Mutational analysis of a minibinder against HsaB

The target was HsaB, the reductase subunit of a flavin-dependent monooxygenase from Actinomycetes.

Target sequence: MTAPTLPTAPYAPFAPDASTASHASGGADRAAPAGAADGSPGPEGGTARPGSPELLRSVFRRHAAGVAVITAESGGRPAGFTATSLNSVSAEPPLLSFTIGTGSSSWPAVRDSDYLGVHILGEHQRELAGLFARSGADRFGPGTGWAAGPHGVPLLDGVLAWLVCRVVARVPAGEHRVIIAEAVAGDPAGEGRPLLYHQGSFNALRD

Starting binder sequence: MTMKEKLEKNEKEQEETLAALFEEFWGKAKDHLEEFERTGSQKAVAEARKAFEEFALKVKKAEKAYFAEEARILA

Modelled complex:
Amino acid sequence: MTAPTLPTAPYAPFAPDASTASHASGGADRAAPAGAADGSPGPEGGTARPGSPELLRSVFRRHAAGVAVITAESGGRPAGFTATSLNSVSAEPPLLSFTIGTGSSSWPAVRDSDYLGVHILGEHQRELAGLFARSGADRFGPGTGWAAGPHGVPLLDGVLAWLVCRVVARVPAGEHRVIIAEAVAGDPAGEGRPLLYHQGSFNALRD
Amino acid sequence: MTMKEKLEKNEKEQEETLAALFEEFWGKAKDHLEEFERTGSQKAVAEARKAFEEFALKVKKAEKAYFAEEARILA
């Protein structure tokens, strides 16, 4: 009789999303002290740098990401934010993850809602992505096409794909929370090509 | 304890609670998912789904307690 070896942990989210409503001022201001190095050569003959928020952000600017908008409803009020941290986690059960900062204006709705909307944005929706990333914006005003969907979740018009998800867990991770959610409804059949985020700006696929 | 220390303790306890709930869930579900892989049994899928729903309910209860304690600390 042998004990089975468990596979790898399914909940290994990647690094924080630079475009969420986290502390933009923190990233700009408090520059790491110069001169810290561990002395090891890197692949290009350079010296590896010690871990820091700046290093993490700098490395992740090289990582291309899709652009999503997460929506929630609480107390009859819609909320939502742009995320580049969306990941598929598991097919069975059908789980995804994303991160949100606890300082985000959308955090109270994500904290308090049992259901969320997840929207994969098309390249034609760069302005929508900007709207849901900008502090203080009127995200659900008259210029935004949306309607209440299943479980009261705000669903945005014209996206490439959307899911309605049930929140499973809100895992603490520093000043962020990793949200694990189960897809319970959706439509993958939107038209267009994906909106991308790379090197601090919105981009599109070539060709 | 300081407010910061109370918040950190609450967060650590929640991490431990979630890890324990996942271990309980996986202990119940693993054999059923292995049986499904081997046999295609829909009964095995249903039992694994039941374990997942129990896990989700326990997480919801734990989160309610976690956020209530956070609110108490911040009051």

All structures and effects on binding described here were inferred by computation, and none was measured.

Round 1. The starting design served as the first template, meaning the best design so far, against which each variant was compared. It received E11→R + K60→N, in helices 1 and 2 respectively. The template had no reliable placement on the target, so neither original residue had assignable contacts. The pair was predicted to impair binding and was discarded. The variant could not be placed reliably either, which left the loss unexplained and attributable to neither mutation alone.

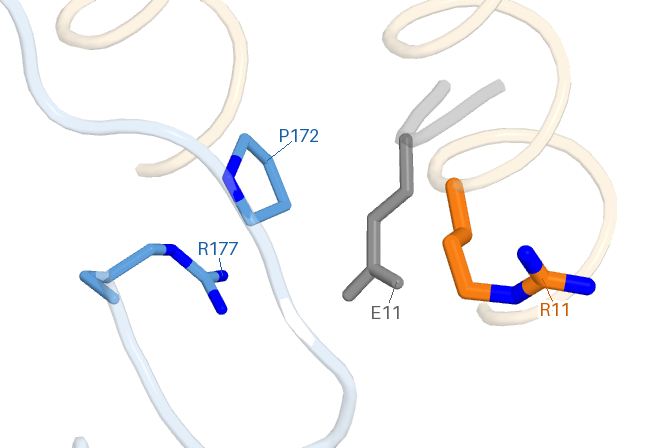
Binder mutation E11→R with target P172 and R177, showing the old side chain in gray, the new one in orange and the target residues in blue. The close-ups each come from a single predicted structure, whose polar contacts are dashed; the text follows the consensus of the predictions, so the two can differ.

Round 2. E11→D shortened the same helix 1 side chain, whose contacts were still undefined, by one methylene group. Predicted affinity increased, and the variant became the template. The binder now adopted a well-defined pose, with D11 resting against target P172 and forming a salt bridge with target R177. Since the charge was unchanged, the benefit probably came from geometry, the shorter side chain holding its carboxylate at a better distance from the arginine.

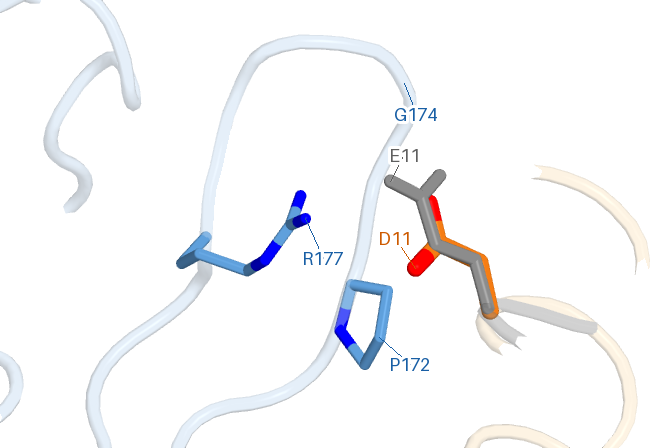
Binder mutation E11→D with target P172, G174 and R177, the old binder being superimposed on the new pose.

Round 3. F52→T replaced a helix 2 phenylalanine that lay against target P93, L95, V168 and E182. The mutation was predicted to be strongly deleterious and was not retained. The modelled binder no longer had a dependable position on the target. Threonine is small and partly polar, and it presumably could not cover the largely hydrophobic patch that the ring had occupied.

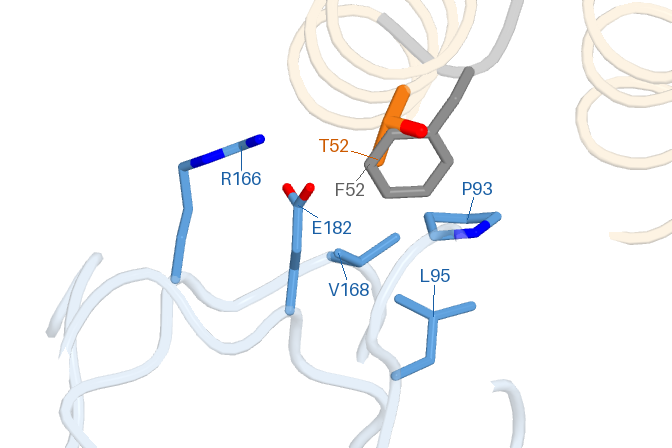
Binder mutation F52→T with target P93, L95, R166, V168 and E182.

Round 4. F52→I exchanged the same ring, with its contacts to target P93, L95, V168 and E182, for a branched aliphatic side chain. This variant was far inferior by the score, so F52 stayed. Its placement was again uncertain. Together with the threonine result, this suggested that hydrophobicity alone was insufficient and that the site favored the size and flat shape of phenylalanine. Both replacements were also β-branched, which may have disfavored the helix.

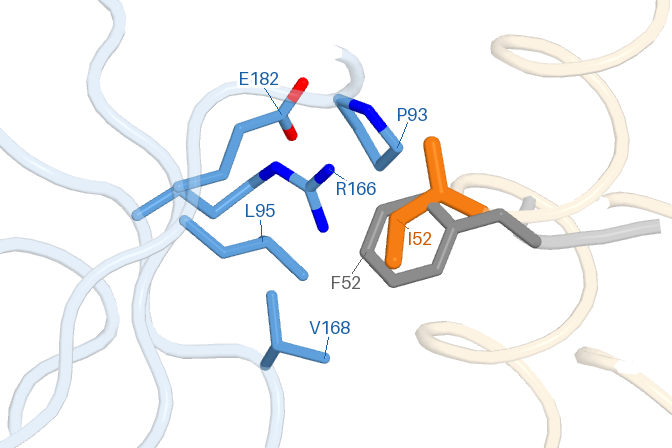
Binder mutation F52→I with target P93, L95, R166, V168 and E182.

Round 5. L33→I altered a helix 1 residue that only grazed target E92. The change was predicted to be neutral, and the template was left as it was. I33 made no persistent contact with the target, and the salt bridge between binder R49 and target E92 disappeared. Neither interaction therefore seemed to contribute much in this template.

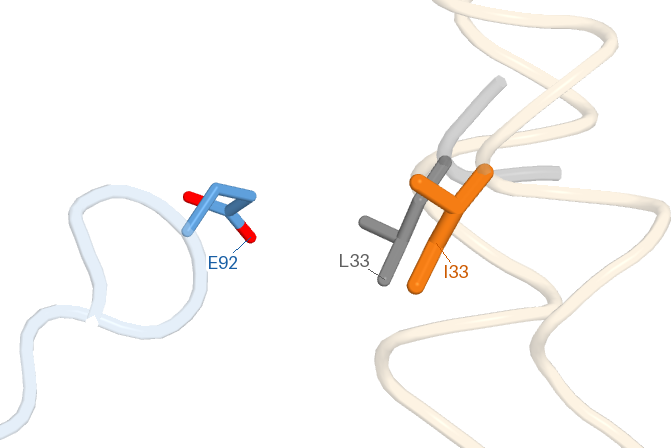
Binder mutation L33→I beside target E92.

Round 6. E34→A removed a helix 1 carboxylate that had no lasting contact with the target. It was predicted to be harmless but offered no advantage, and it was not carried forward. A34 likewise stayed clear of the target. The position was probably tolerant because it lay outside the interface and both residues suit a helix.

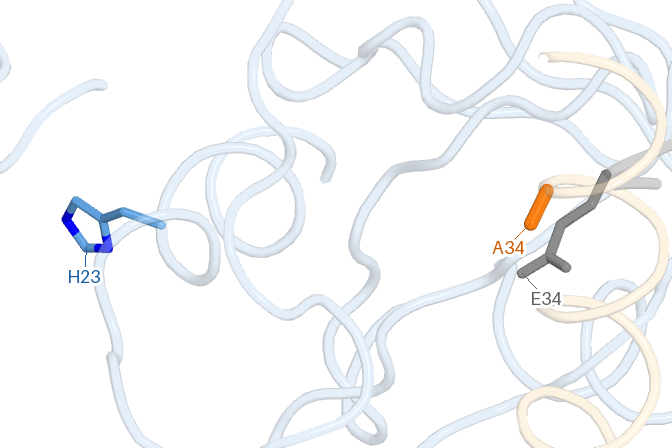
Binder mutation E34→A, drawn with target H23.

Round 7. W26→Y + V45→L changed one residue in each helix. W26, in helix 1, had no stable contact with the target, while V45, in helix 2, brushed target E92. The combination was predicted to be beneficial, and both mutations entered the template. Y26 remained out of contact, whereas L45 settled against target E92. Elsewhere, binder F22, F25 and L33 gained packing against target I180, P93 and E92, respectively. Binder R49 lost a salt bridge with target E182 but also escaped the nearby positive charge of target R166. The longer leucine may have helped the binder sit more closely, although neither mutation was tested alone.

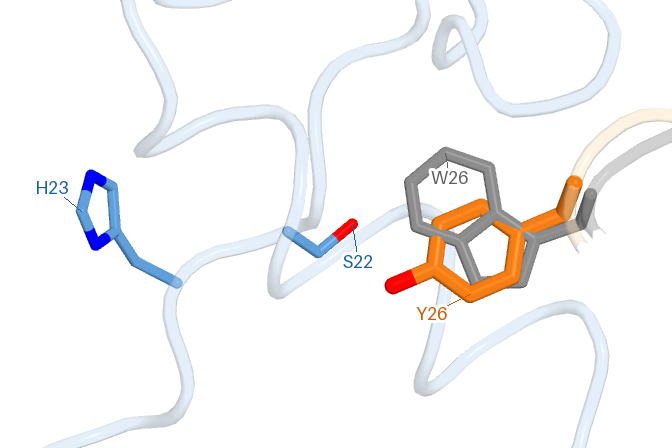
Binder mutation W26→Y, drawn with target S22 and H23.

Round 8. E63→A truncated a helix 2 glutamate that engaged target R170 through packing, a salt bridge and a hydrogen bond to its backbone. Predicted affinity decreased sharply, and the mutation was rejected. No trustworthy pose remained. Alanine can supply neither polar interaction, so the glutamate appeared to be an anchor that fixed helix 2 against the target strand.

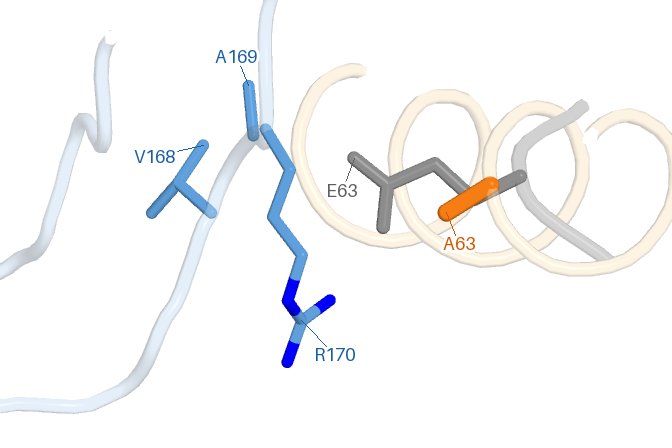
Binder mutation E63→A with target V168, A169 and R170, the variant being superimposed on the template's pose.

Round 9. F67→Y added a hydroxyl group to a helix 2 ring that rested on target W107, R111 and R170. The mutation was predicted to be very harmful, and the template kept F67. Y67 still touched W107 and R111 but no longer R170. In helix 1, D11 lost its salt bridge with target R177, and E15 lost its packing against target P172. Accommodating the hydroxyl probably displaced the ring and shifted the binder enough to disturb the other helix.

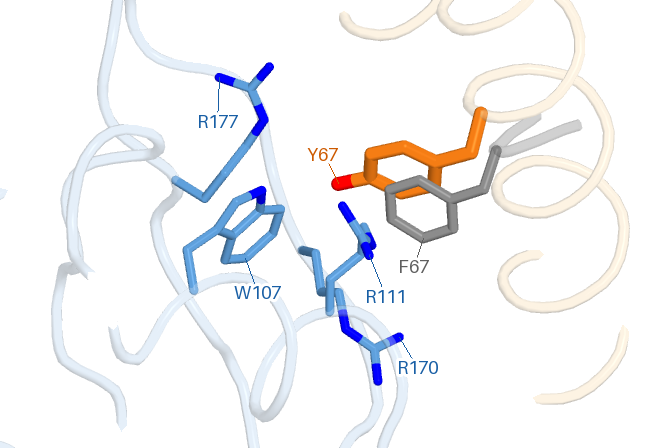
Binder mutation F67→Y with target W107, R111, R170 and R177.

Round 10. L18→W + K60→R enlarged a helix 1 leucine that contacted target V171 and a helix 2 lysine that formed a salt bridge with target D114. The pair was predicted to impair binding severely and was dropped. The variant could not be positioned with confidence. Crowding by the bulky tryptophan was a plausible cause, given that arginine preserved the charge at position 60, but the two effects were not separated.

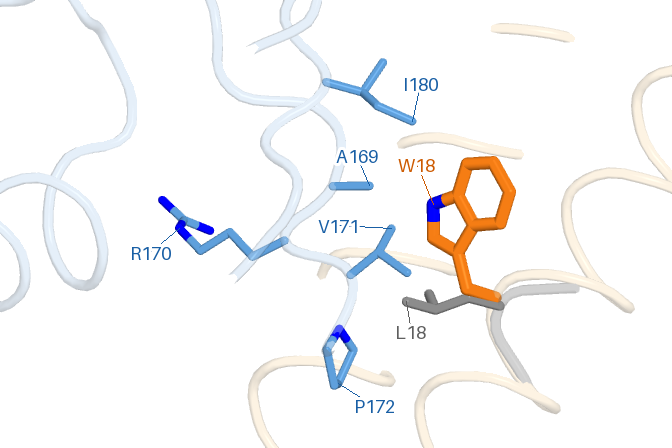
Binder mutation L18→W with target A169, R170, V171, P172 and I180, the variant being superimposed on the template's pose.

Round 11. R49→E + V59→D introduced two acidic residues into helix 2, where R49 had paired with target E92 and V59 had packed against target A169. By the score the variant was markedly inferior, and the template was unchanged. The binding mode became uncertain. Either mutation could have been responsible, since E49 would face a like charge and D59 would bring a carboxylate into a nonpolar contact.

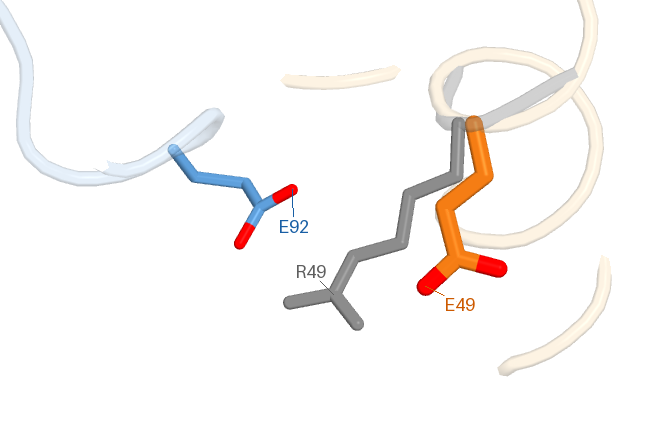
Binder mutation R49→E with target E92, the variant being superimposed on the template's pose.

Round 12. D11→E restored the original glutamate in helix 1, in place of an aspartate that touched target P172 and paired with target R177. Predicted affinity decreased, so D11 was kept. E11 still lay against P172 but did not form the salt bridge. Binder F25 and L33 also lost their packing against target P93 and E92, while binder R49 regained its bridge to target E182. The result agreed with round 2 and supported the inference that side-chain length mattered here.

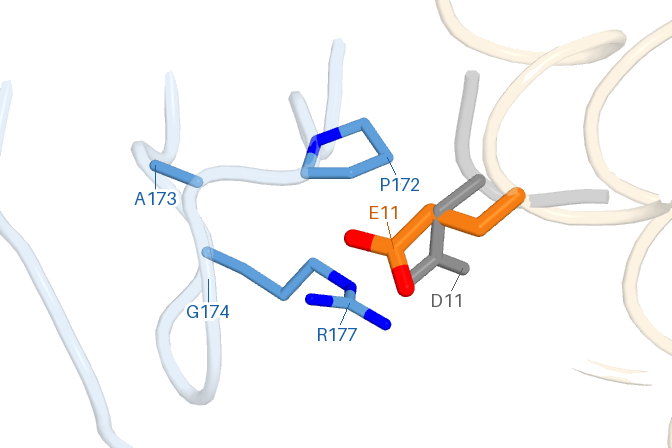
Binder mutation D11→E with target P172, A173, G174 and R177.

Round 13. A71→D placed a carboxylate near the end of helix 2, where alanine had made no sustained contact with the target. The mutation was predicted to be helpful and was adopted into the template. D71 formed a salt bridge with target R111. In addition, binder E70 paired with target R177, and binder E63 gained packing against target A169. The gain probably reflected a better charge match with this arginine-rich part of the target.

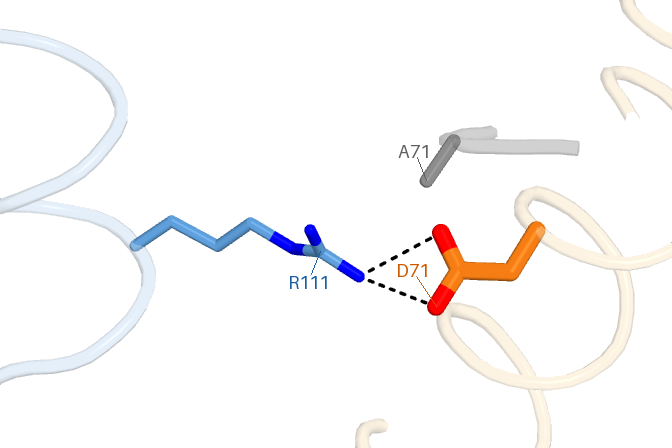
Binder mutation A71→D beside target R111.

Round 14. E15→R + Y26→W changed two helix 1 residues, of which E15 lay against target P172 and Y26 had no regular partner on the target. The pair was predicted to be neutral and was not adopted. R15 only skimmed target V171 and P172, and W26 stayed out of contact. Unless the two effects cancelled, neither the charge at position 15 nor the choice of ring at position 26 appeared to matter much.

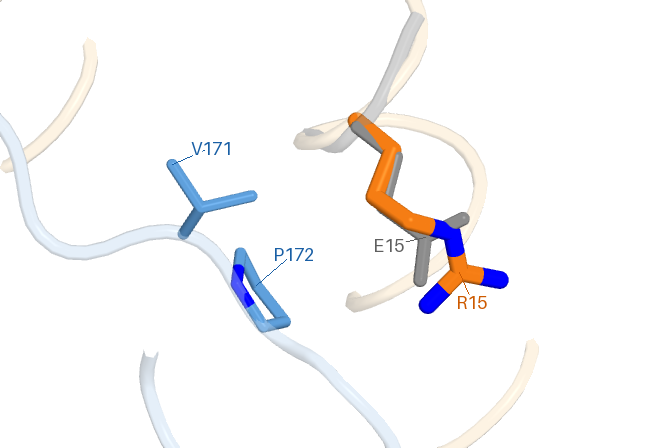
Binder mutation E15→R with target V171 and P172.

Round 15. D11→E + F55→Y lengthened the helix 1 aspartate that engaged target P172 and R177, and added a hydroxyl to a helix 2 ring that contacted target V168. The combination was predicted to be highly deleterious and was discarded. E11 kept its contact with P172 and hydrogen-bonded to the backbone of target G174, but lacked the bridge to R177. Y55 remained against V168, while binder F22 lost contact with target I180. The loss exceeded that for D11→E alone in round 12, hinting at an added cost from the tyrosine, although the templates differed.

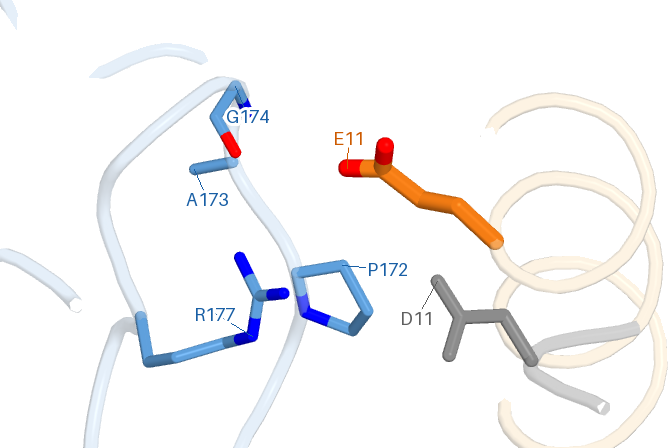
Binder mutation D11→E, drawn with target P172, A173, G174 and R177.

Round 16. L45→K + E63→W altered two sites in helix 2. L45 had rested against target E92, and E63 had packed against target A169 and R170 while making its salt bridge and backbone hydrogen bond with the latter. Predicted affinity decreased greatly, and neither mutation was kept. The variant had no credible pose. As in round 8, removal of the E63 carboxylate could have accounted for the loss, though the bulk of tryptophan or the new lysine may have contributed.

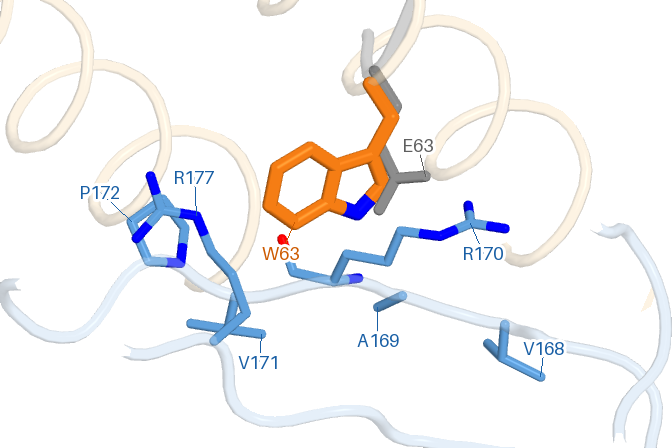
Binder mutation E63→W with target V168, A169, R170, V171, P172 and R177, the variant being superimposed on the template's pose.

Round 17. F25→Y added a hydroxyl to a helix 1 ring that lay against target P93. The mutation was predicted to improve binding, and the variant became the template. Y25 made only glancing contact with P93 and gained no new partner, so the contacts did not explain the improvement.

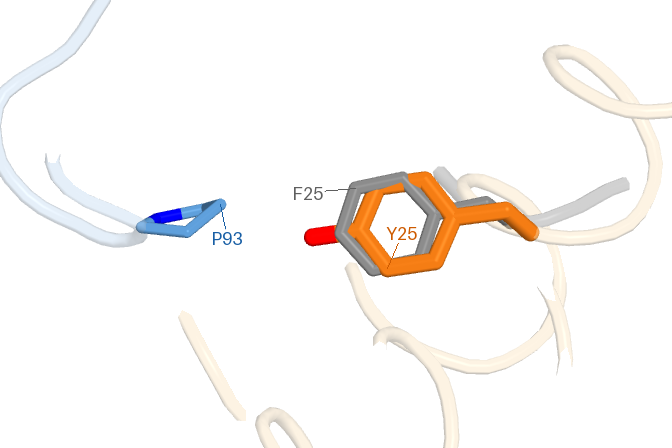
Binder mutation F25→Y beside target P93.

The best design overall was that of round 17, which carried E11→D + F25→Y + W26→Y + V45→L + A71→D. It was far superior to the starting design by the score, and its interface was predicted with confidence.

Final binder sequence: MTMKEKLEKNDKEQEETLAALFEEYYGKAKDHLEEFERTGSQKALAEARKAFEEFALKVKKAEKAYFAEEDRILA

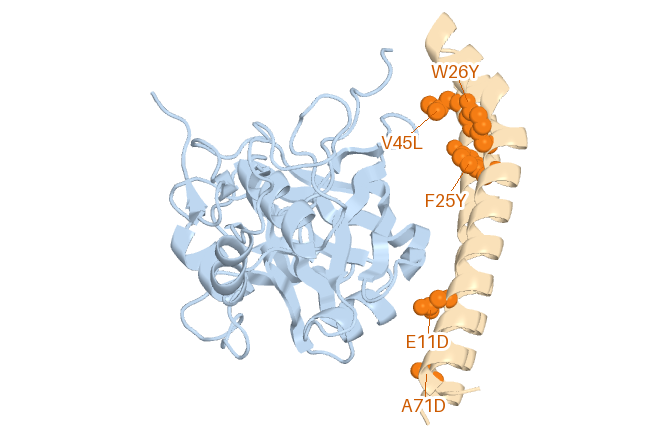
The whole final complex, with the target in pale blue, the binder in pale orange and the side chains that differ from the starting design as orange spheres.

Taken together, the predictions favored a binder that laid nonpolar side chains along target V168 to P172 and the neighboring surface. The clearest preferences were for phenylalanine at binder position 52, over target P93, L95 and V168, and at position 67, against target W107, R111 and R170. Binder L18, F22, F55 and V59 completed this face, and L45 met target E92, although none of these was varied alone. Tyrosine was preferred to phenylalanine at binder position 25 for no evident structural reason.

Around this face, the predictions favored acidic residues matched to the target's arginines: glutamate at binder position 63 for target R170 and its backbone, aspartate at 11 for target R177, and aspartate at 71 for target R111. Binder positions 15, 26, 33 and 34 appeared tolerant of the changes tried. The changes to avoid, by these predictions, were a smaller, β-branched residue at 52, tyrosine at 67, loss of the carboxylate at 63 and the longer glutamate at 11. Added bulk at 18, tyrosine at 55 and acidic residues at 49 or 59 were also suspect, but only on the evidence of paired mutations.